The target is the single-stranded DNA-binding protein of an Actinomycetes bacterium.

Target sequence: MLSTTTITGRLTHAPELRQTPGGKDVTTLRVAVSDHRLDGATRFVDIDQWEQAAHHAYDHLTVGQEIAAEGLLDARPYVTDAGEPRVGWTLLRPRVEWGSKPLRDVSTERMMDEARRRREALQHPGTAPPPAA

Starting binder sequence: SDIAFDILILLFYIASENGDDESEEEIEEIMENGPPDIKTAKEVYKKIKPSSDVFEIVFEIVEELLEEAEKNQ

Predicted complex (target, then binder):
């Protein structure tokens, strides 16, 4: 039996690096997928990247980056606090490629510079030195 | 349009960083229910302000995209 899902879309957020209780590094890529066959409706698909792949994404990707991915689509229904049924989309066992064209070349460079400044500001509050490396 | 889609992604990011749950939900609903247009993206833009100097650059990019969309009108 075969089942696979292929998507292309754009990142909705700059990746954030976090750690599981088991000590594994992870980031979640949330991808906005638009398809003309859905009359331009958007679906949001989550893709986890682990360890080296998580760090790589964190270092190089920002909001609006084009992502292509292939994997096993996992759709989980949930109910919001307001009682509305919703679906959470996740791509399992993903193979991920980054698109060659960011949202805008100049805009991507500016966003990456801003993300670096934000990270440095969080690590070096105005009165505290960075922790020992 | 592709420009409206890009604008709404950036505004979604700003709303998320602001903790503005109402705007975040509005943008999700707009995008999930059909192709966004420039008029709708502009109306959302008018409601959202960056929460810090760090996000002013993202907001400037939104403004550049809005100008580009008006040139194509």
């Amino acid at each position: 039996m075969l089942s696979t899902t292929t998507i292309t879309g754009r990142l909705t957020h700059a990746p954030e690096l976090r750690q599981t209780p088991g000590g594994k590094d992870v980031t979640t890529l949330r991808v906005a997928v638009s398809d003309h066959r859905l009359d331009g409706a958007t679906r949001f698909v989550d893709i986890d990247q682990w360890e080296q792949a998580a760090h790589h994404a964190y270092d190089h990707l920002t909001v609006g980056q084009e992502i292509a991915a292939e994997g096993l689509l996992d759709a989980r229904p949930y109910v919001t606090d307001a009682g509305e049924p919703r679906v959470g989309w996740t791509l399992l066992r993903p193979r991920v490629e980054w698109g060659s064209k960011p949202l805008r070349d100049v805009s991507t460079e500016r966003m990456m510079d801003e993300a670096r400044r934000r990270r440095e500001a969080l690590q070096h509050p105005g009165t505290a030195p960075p922790p020992a490396a | 349009s592709d420009i409206a889609f890009d604008i709404l992604i950036l505004l979604f990011y700003i709303a998320s960083e602001n903790g503005d749950d109402e705007s975040e939900e509005e943008i999700e609903e707009i995008m999930e229910n059909g192709p966004p247009d420039i008029k709708t993206a502009k109306e959302v833009y008018k409601k959202i302000k960056p929460s810090s100097d760090v996000f002013e650059i993202v907001f400037e990019i939104v403004e550049e995209l809005l100008e580009e969309a008006e040139k194509n009108q």

All structures and binding changes here are computational predictions, not experimental observations.

## Positions 10, 32 and 60

In the starting design, our reference, binder Leu10 (helix 1) touches target Val63 and Leu103, Glu32 (helix 2) contacts target Arg43, Phe44 and Arg86, and Glu60 (helix 4) pairs with target Arg110. What do Leu10Val, Glu32Gln and Glu60Ser do together?

The variant ranks lower, with no reliable pose. Shorter hydrophobic reach and the loss of acids facing arginines could each contribute.

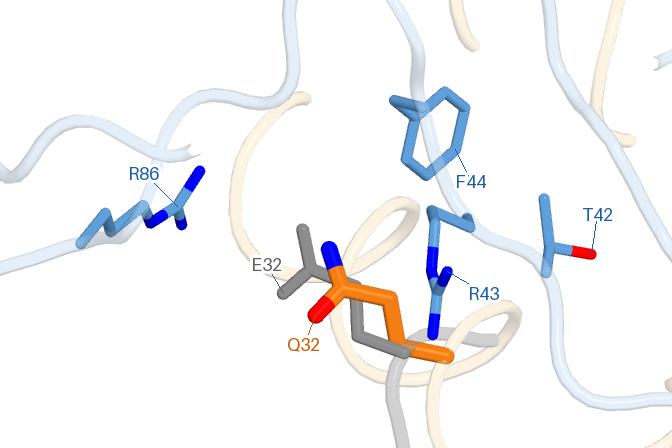
Glu32Gln beside target Arg43, Phe44 and Arg86, with the old side chain gray, the new one orange and target residues blue. Here and below, any dashes link polar atoms that lie close in one sampled model; the discussion ignores those that don't recur across predictions.

## Positions 10 and 31

Binder Met31 (helix 2) lies against target Thr42 and Phe44, hydrogen bonding backbone to backbone with Thr42. What if Met31Leu accompanies Leu10Asn, facing target Val63 and Leu103?

The predicted effect is strongly negative, and the binder's placement is uncertain. Polar asparagine probably suits that greasy patch poorly, though branching at 31 may also matter.

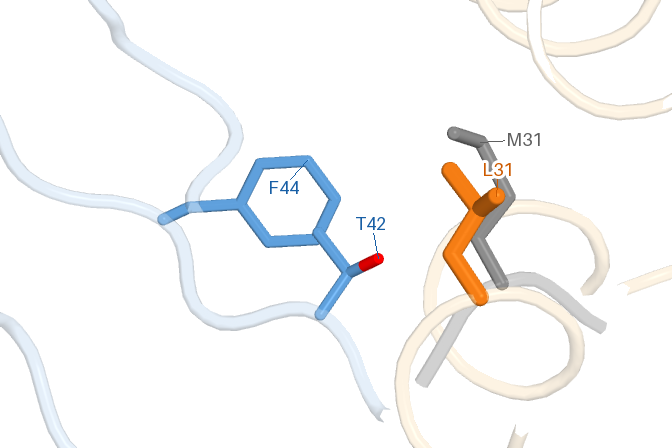
Met31Leu near target Thr42 and Phe44.

## Positions 12 and 64

Binder Phe12 (helix 1) rests on target Thr12 and His13, while Glu64 (helix 4) forms a salt bridge with target Arg110. How do Phe12Arg and Glu64Leu fare?

They rank far lower, without a dependable pose. Arg12 may bring unwelcome positive charge near target Arg30, but its effect cannot be separated from Leu64's.

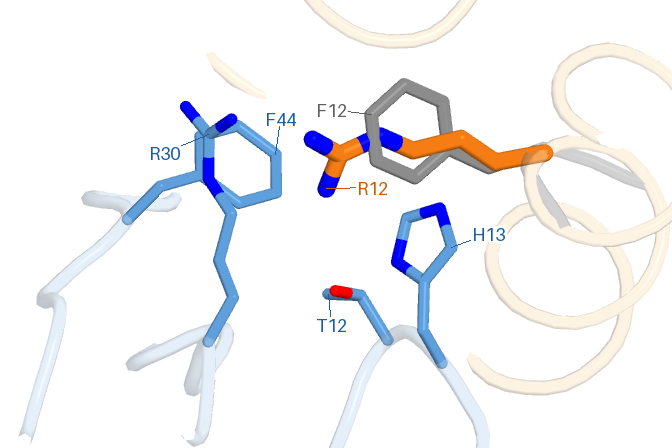
Phe12Arg, overlaid on the reference pose, near target Thr12, His13, Arg30 and Phe44.

## Positions 5, 31 and 60

Binder Phe5 (helix 1) nestles against target Arg10, Ala32, Ser34 and Thr42. What follows from Phe5Trp, with Met31Ile beside target Thr42 and Phe44, and Glu60Asp at the Arg110 salt bridge?

The ranking drops sharply, and no trustworthy pose emerges. Bulky tryptophan and branched isoleucine might crowd the surface around target Thr42.

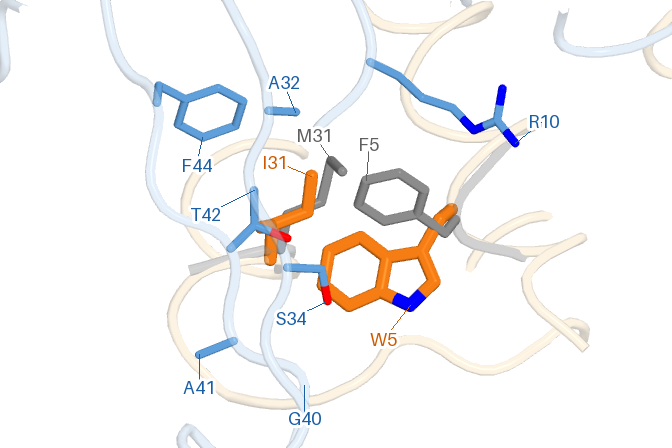
Phe5Trp and Met31Ile, overlaid on the reference pose, near target Arg10, Ala32, Thr42 and Phe44.

## Positions 5 and 6

Next to Phe5, binder Asp6 pairs with target Arg10 and touches Leu103. What about Phe5Ile with Asp6Pro?

This variant ranks much lower and has no convincing pose. Isoleucine lacks the flat ring that covered target Ala32, and proline may distort helix 1.

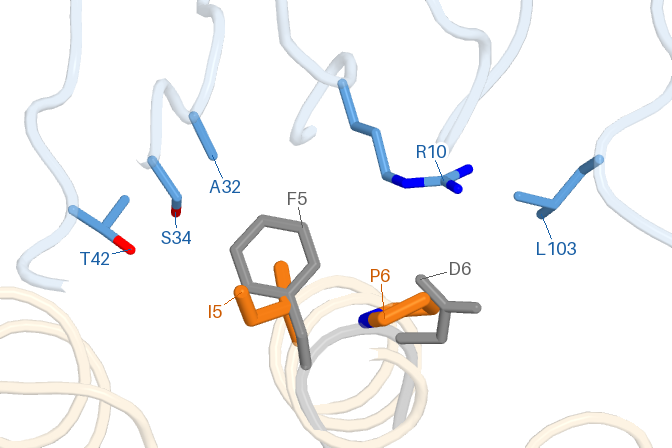
Phe5Ile and Asp6Pro near target Arg10, Ala32, Thr42 and Leu103.

## Positions 6 and 64

Binder Asp6 and Glu64 pair with target Arg10 and Arg110, respectively. What happens with Asp6Val and Glu64Gln?

The predicted effect is negligible, and the reference stays. Val6 only grazes target Arg10 and Leu103, and Gln64 brushes Met111. These salt bridges seem dispensable, although new contacts, such as binder Ile3 on target Arg104, may compensate.

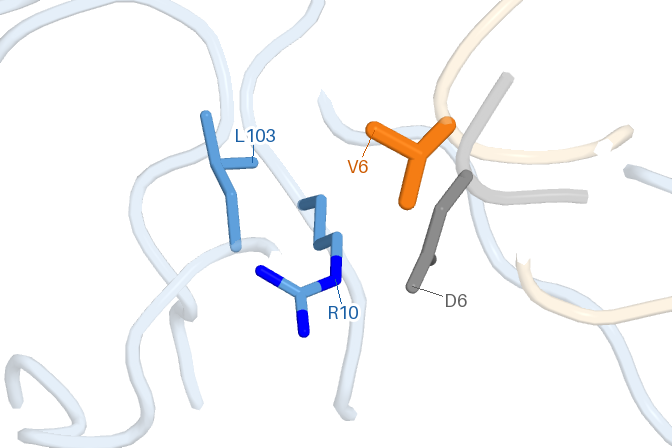
Asp6Val beside target Arg10 and Leu103.

## Positions 12 and 25

Binder Phe12 touches target Thr12 and His13, whereas Glu25 (helix 2) has no lasting partner. Where do Phe12Leu and Glu25Asp rank?

Higher, and this variant becomes the reference. Leu12 keeps target Thr12 and trades His13 for Phe44, while Asp25 remains unengaged. Hydrophobic packing against Phe44 is a plausible reason, though the replacements are not tested apart.

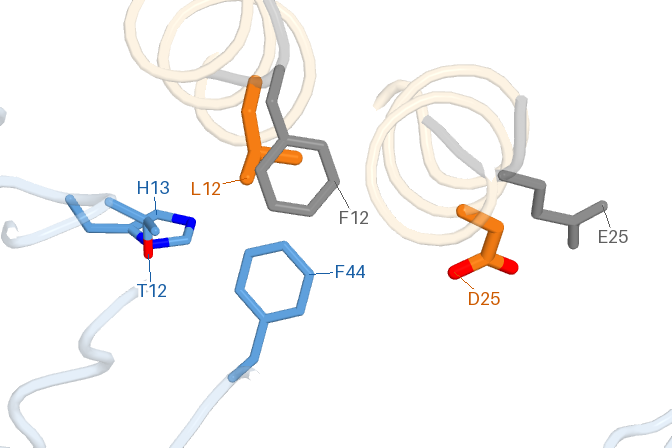
Phe12Leu and Glu25Asp, with target Thr12, His13 and Phe44.

## Positions 3, 13 and 31

In helix 1, binder Ile3 leans on target Arg104, and Tyr13 on target His13 and Val63. What do Ile3Arg and Tyr13Ile do alongside Met31Phe, facing target Thr42 and Phe44?

The predicted effect is heavily negative, leaving the pose unresolved. Possible causes include repulsion between binder Arg3 and target Arg104, and the missing ring at 13.

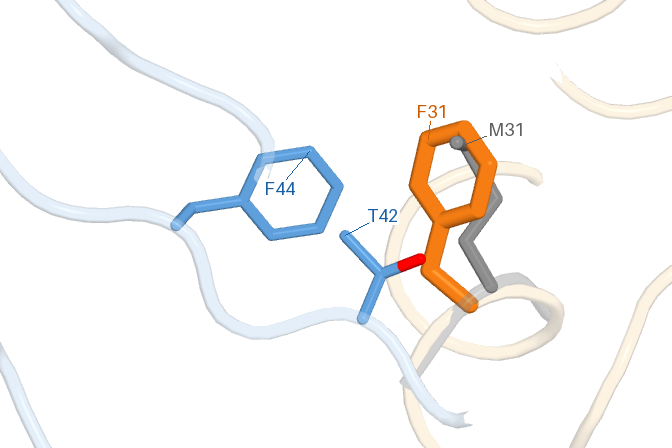
Met31Phe, overlaid on the reference pose, near target Thr42 and Phe44.

## Positions 31 and 55

Binder Phe55 (helix 4) touches target Arg118 and makes a backbone hydrogen bond with Glu114. What if Phe55Tyr joins Met31Phe, again at target Thr42 and Phe44?

The variant ranks far lower. Phe31 keeps methionine's contacts, but Tyr55 disengages, and binder Asp6 and Leu10 lose target Leu103. A subtly worse fit is conceivable, but the contacts do not reveal which replacement is responsible.

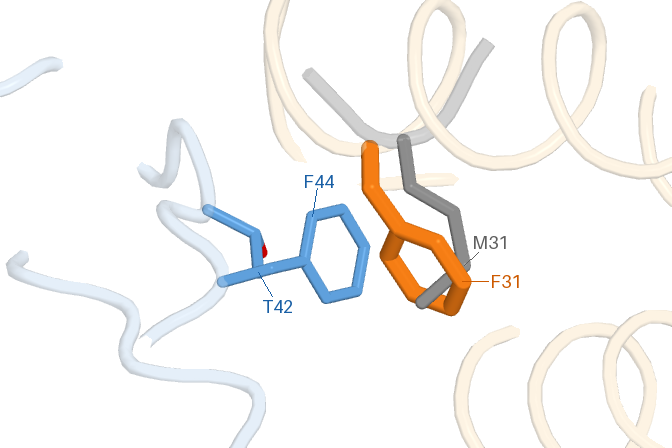
Met31Phe against target Thr42 and Phe44.

## Positions 61 and 64

Along helix 4, binder Ile61 touches target Val106 and Arg110, and Glu64 pairs with that arginine. What comes of Ile61Val and Glu64Arg?

The predicted effect is positive, giving a new reference. The pose shifts: both new side chains meet target Met111, binder Leu10 and Tyr13 reach target Met112, and binder Glu17 switches from target Arg118 to Arg119. Better burial of the target's methionines may explain the gain.

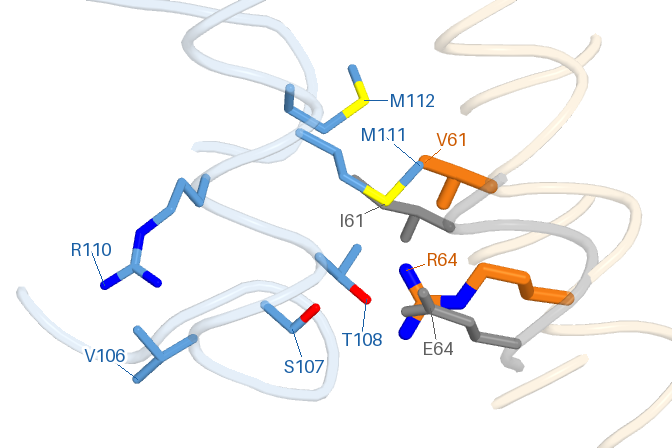
Ile61Val and Glu64Arg near target Val106, Arg110, Met111 and Met112.

## Positions 13 and 28

Binder Tyr13 now touches target Ala14, Val63 and Met112. Glu28 (helix 2) pairs with target Arg30 and Arg86 and touches Phe44. How do Tyr13Phe and Glu28Ile compare?

They rank about level, so neither is kept. Phe13 contacts target His13, Ala14 and Val63, and Ile28 retains Phe44. Packing seems to matter more here than the hydroxyl or the charge.

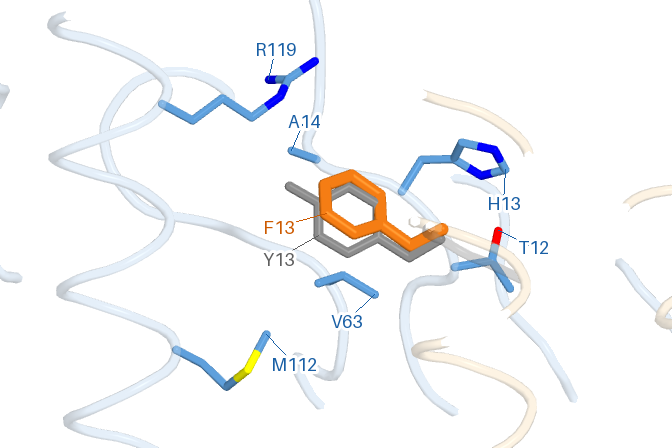
Tyr13Phe among target His13, Ala14, Val63 and Met112.

## Positions 28, 34 and 51

Binder Glu28 still faces target Arg30, Phe44 and Arg86. In the binder's loops, Gly34 skims target Asp39, Gly40 and Ala41, and Ser51 has no stable contact. What do Glu28Tyr, Gly34Arg and Ser51Lys bring?

The variant ranks higher and takes over as the reference. Tyr28 lies on target Phe44 and hydrogen bonds to Arg30, while Arg34 hardly engages and Lys51 stays free. Tyrosine's ring and hydroxyl plausibly help, though the added positive charges might also contribute.

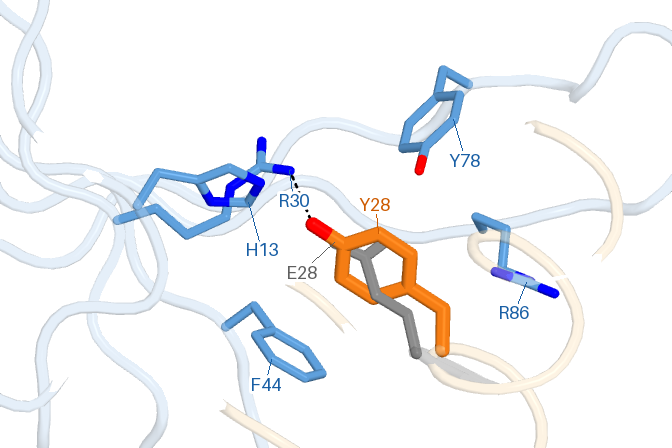
Glu28Tyr near target Arg30, Phe44 and Arg86.

## Positions 28 and 29

Beside Tyr28, which holds target Arg30 and Phe44, binder Glu29 pairs with target Arg86 and sits near Glu84. What is the effect of Tyr28Pro and Glu29Asp?

It is predicted to be strongly negative. Pro28 keeps target Phe44 but loses Arg30, Asp29 scarcely reaches Arg86, and the pose shifts, costing helix 1 contacts with target Ala32, Leu103 and Arg104. Proline probably disturbs helix 2.

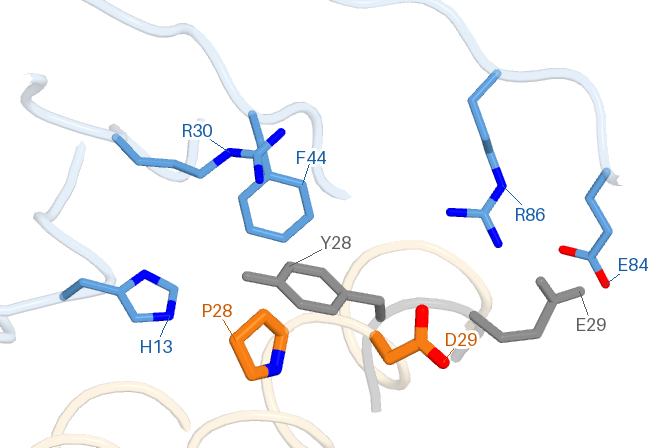
Tyr28Pro and Glu29Asp near target Arg30, Phe44, Glu84 and Arg86.

## Positions 28, 31 and 55

Binder Tyr28 and Met31 share target Phe44, while Phe55 now only brushes target Arg119. What happens with Tyr28Glu, Met31Phe and Phe55Pro?

The ranking falls steeply, with no credible pose. Glutamate served at 28 in earlier references, so suspicion falls more on the bulk of Phe31 or on proline in helix 4.

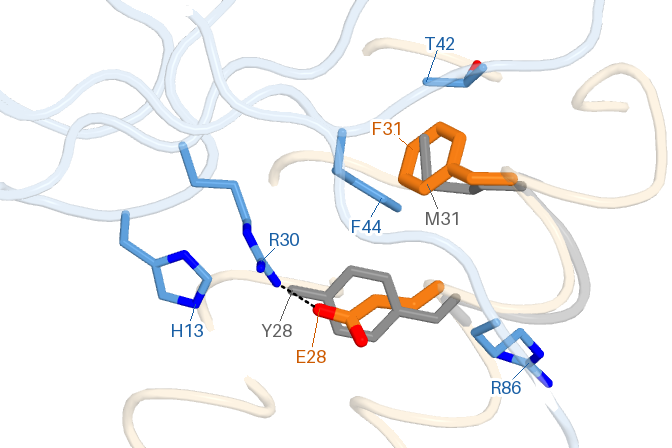
Met31Phe and Tyr28Glu near target Arg30, Thr42, Phe44 and Arg86.

## Positions 54 and 64

In helix 4, binder Val54 touches target Arg118, Arg119 and Leu122, while Arg64 hydrogen bonds to target Ser107 and rests on Met111. What do Val54Thr and Arg64Lys do?

The ranking hardly moves, and the reference stands. Thr54 loses contact, but Lys64 pairs with target Asp105 and hydrogen bonds to Thr108. The loss and gain may offset each other.

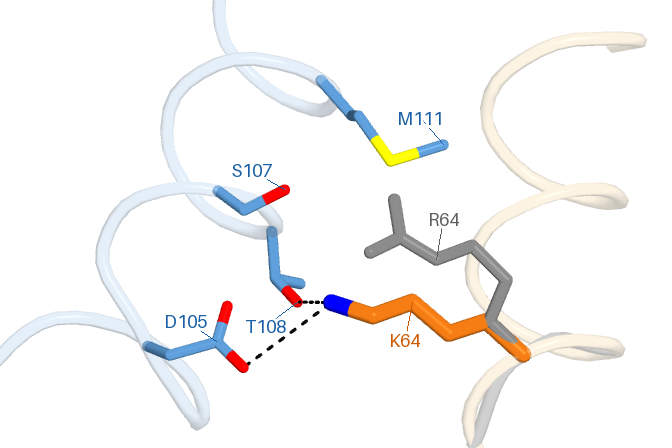
Arg64Lys near target Asp105, Ser107, Thr108 and Met111.

## Positions 10 and 32

Binder Leu10 sits among target Val63, Leu103 and Met112, and Glu32 touches target Phe44 and pairs with Arg86. How do Leu10Arg and Glu32Tyr fare?

They rank far lower, and the pose cannot be pinned down. Burying a charge in that hydrophobic patch is probably costly, and tyrosine cannot keep the salt bridge.

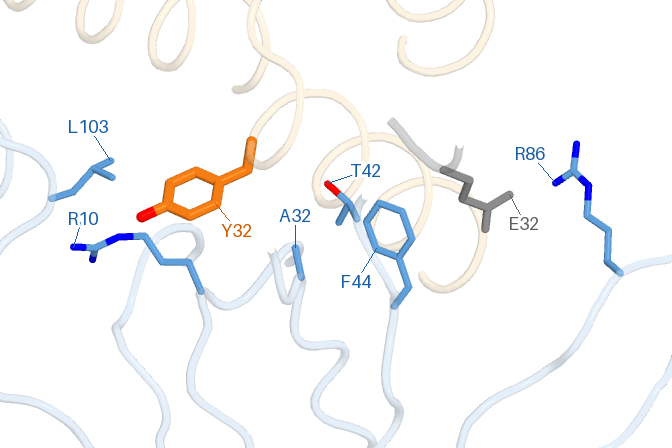
Glu32Tyr, overlaid on the reference pose, near target Thr42, Phe44 and Arg86.

## Positions 5, 6 and 61

Binder Phe5 covers target Ala32, Ser34 and Thr42, Asp6 pairs with target Arg10 and Arg104, and Val61 touches target Met111 and Met112. What results from Phe5Tyr, Asp6Asn and Val61Ile?

The predicted effect is negative. Tyr5 retains only target Ser34, Asn6 exchanges its salt bridges for a hydrogen bond to the Leu103 backbone, and Ile61 adds Thr108, while binder Leu10 and Val58 lose target Met112. Since Asp6 was replaceable earlier, poorer packing seems the likelier cause.

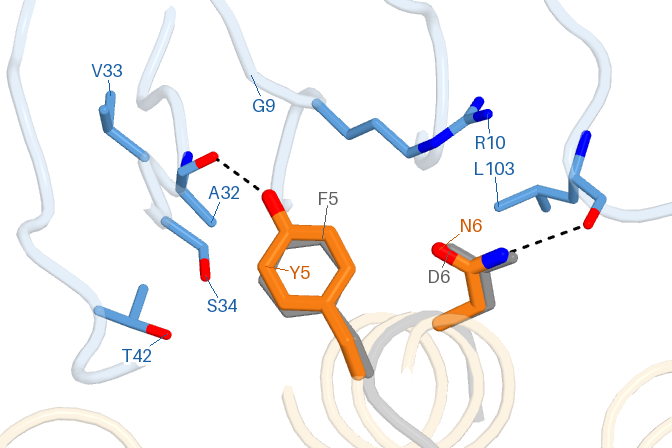
Phe5Tyr and Asp6Asn near target Arg10, Ala32, Ser34, Thr42 and Leu103.

## What the target asks of a binder

The best design carries Phe12Leu, Glu25Asp, Glu28Tyr, Gly34Arg, Ser51Lys, Ile61Val and Glu64Arg. It ranks far higher than the start, with a confidently predicted interface.

Final binder sequence: SDIAFDILILLLYIASENGDDESEDEIYEIMENRPPDIKTAKEVYKKIKPKSDVFEIVFEVVERLLEEAEKNQ

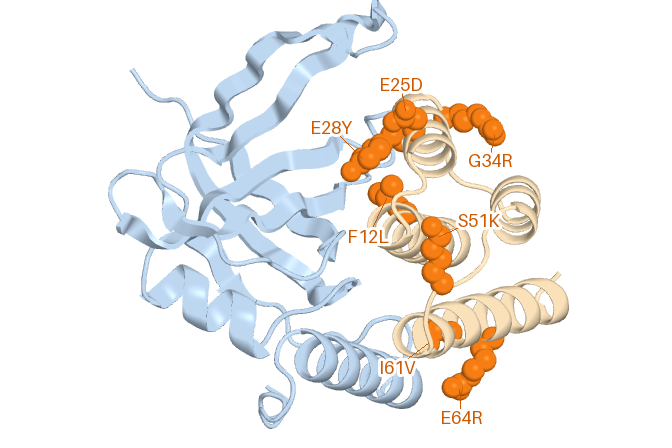
The final complex, with the target pale blue, the binder pale orange and side chains that differ from the start as orange spheres.

Because replacements came in groups, each preference is an inference. In binder helix 1, the predictions favor Phe5 over target Ala32, Ser34 and Thr42, Leu10 among target Val63, Leu103 and Met112, Leu12 against target Thr12 and Phe44, and an aromatic ring at 13.

In helix 2, they favor Tyr28 at target Arg30 and Phe44, flexible Met31 at target Thr42, and glutamates at 29 and 32 reaching target Arg86. In helix 4, they favor compact Val61 on target Met111 and Met112, with arginine or lysine at 64.

They argue against polar or charged side chains at 10, arginine at 12, prolines in the contacting helices, and replacing Phe5 or Met31. Several salt bridges appear negotiable, while close hydrophobic packing seems to carry the interface.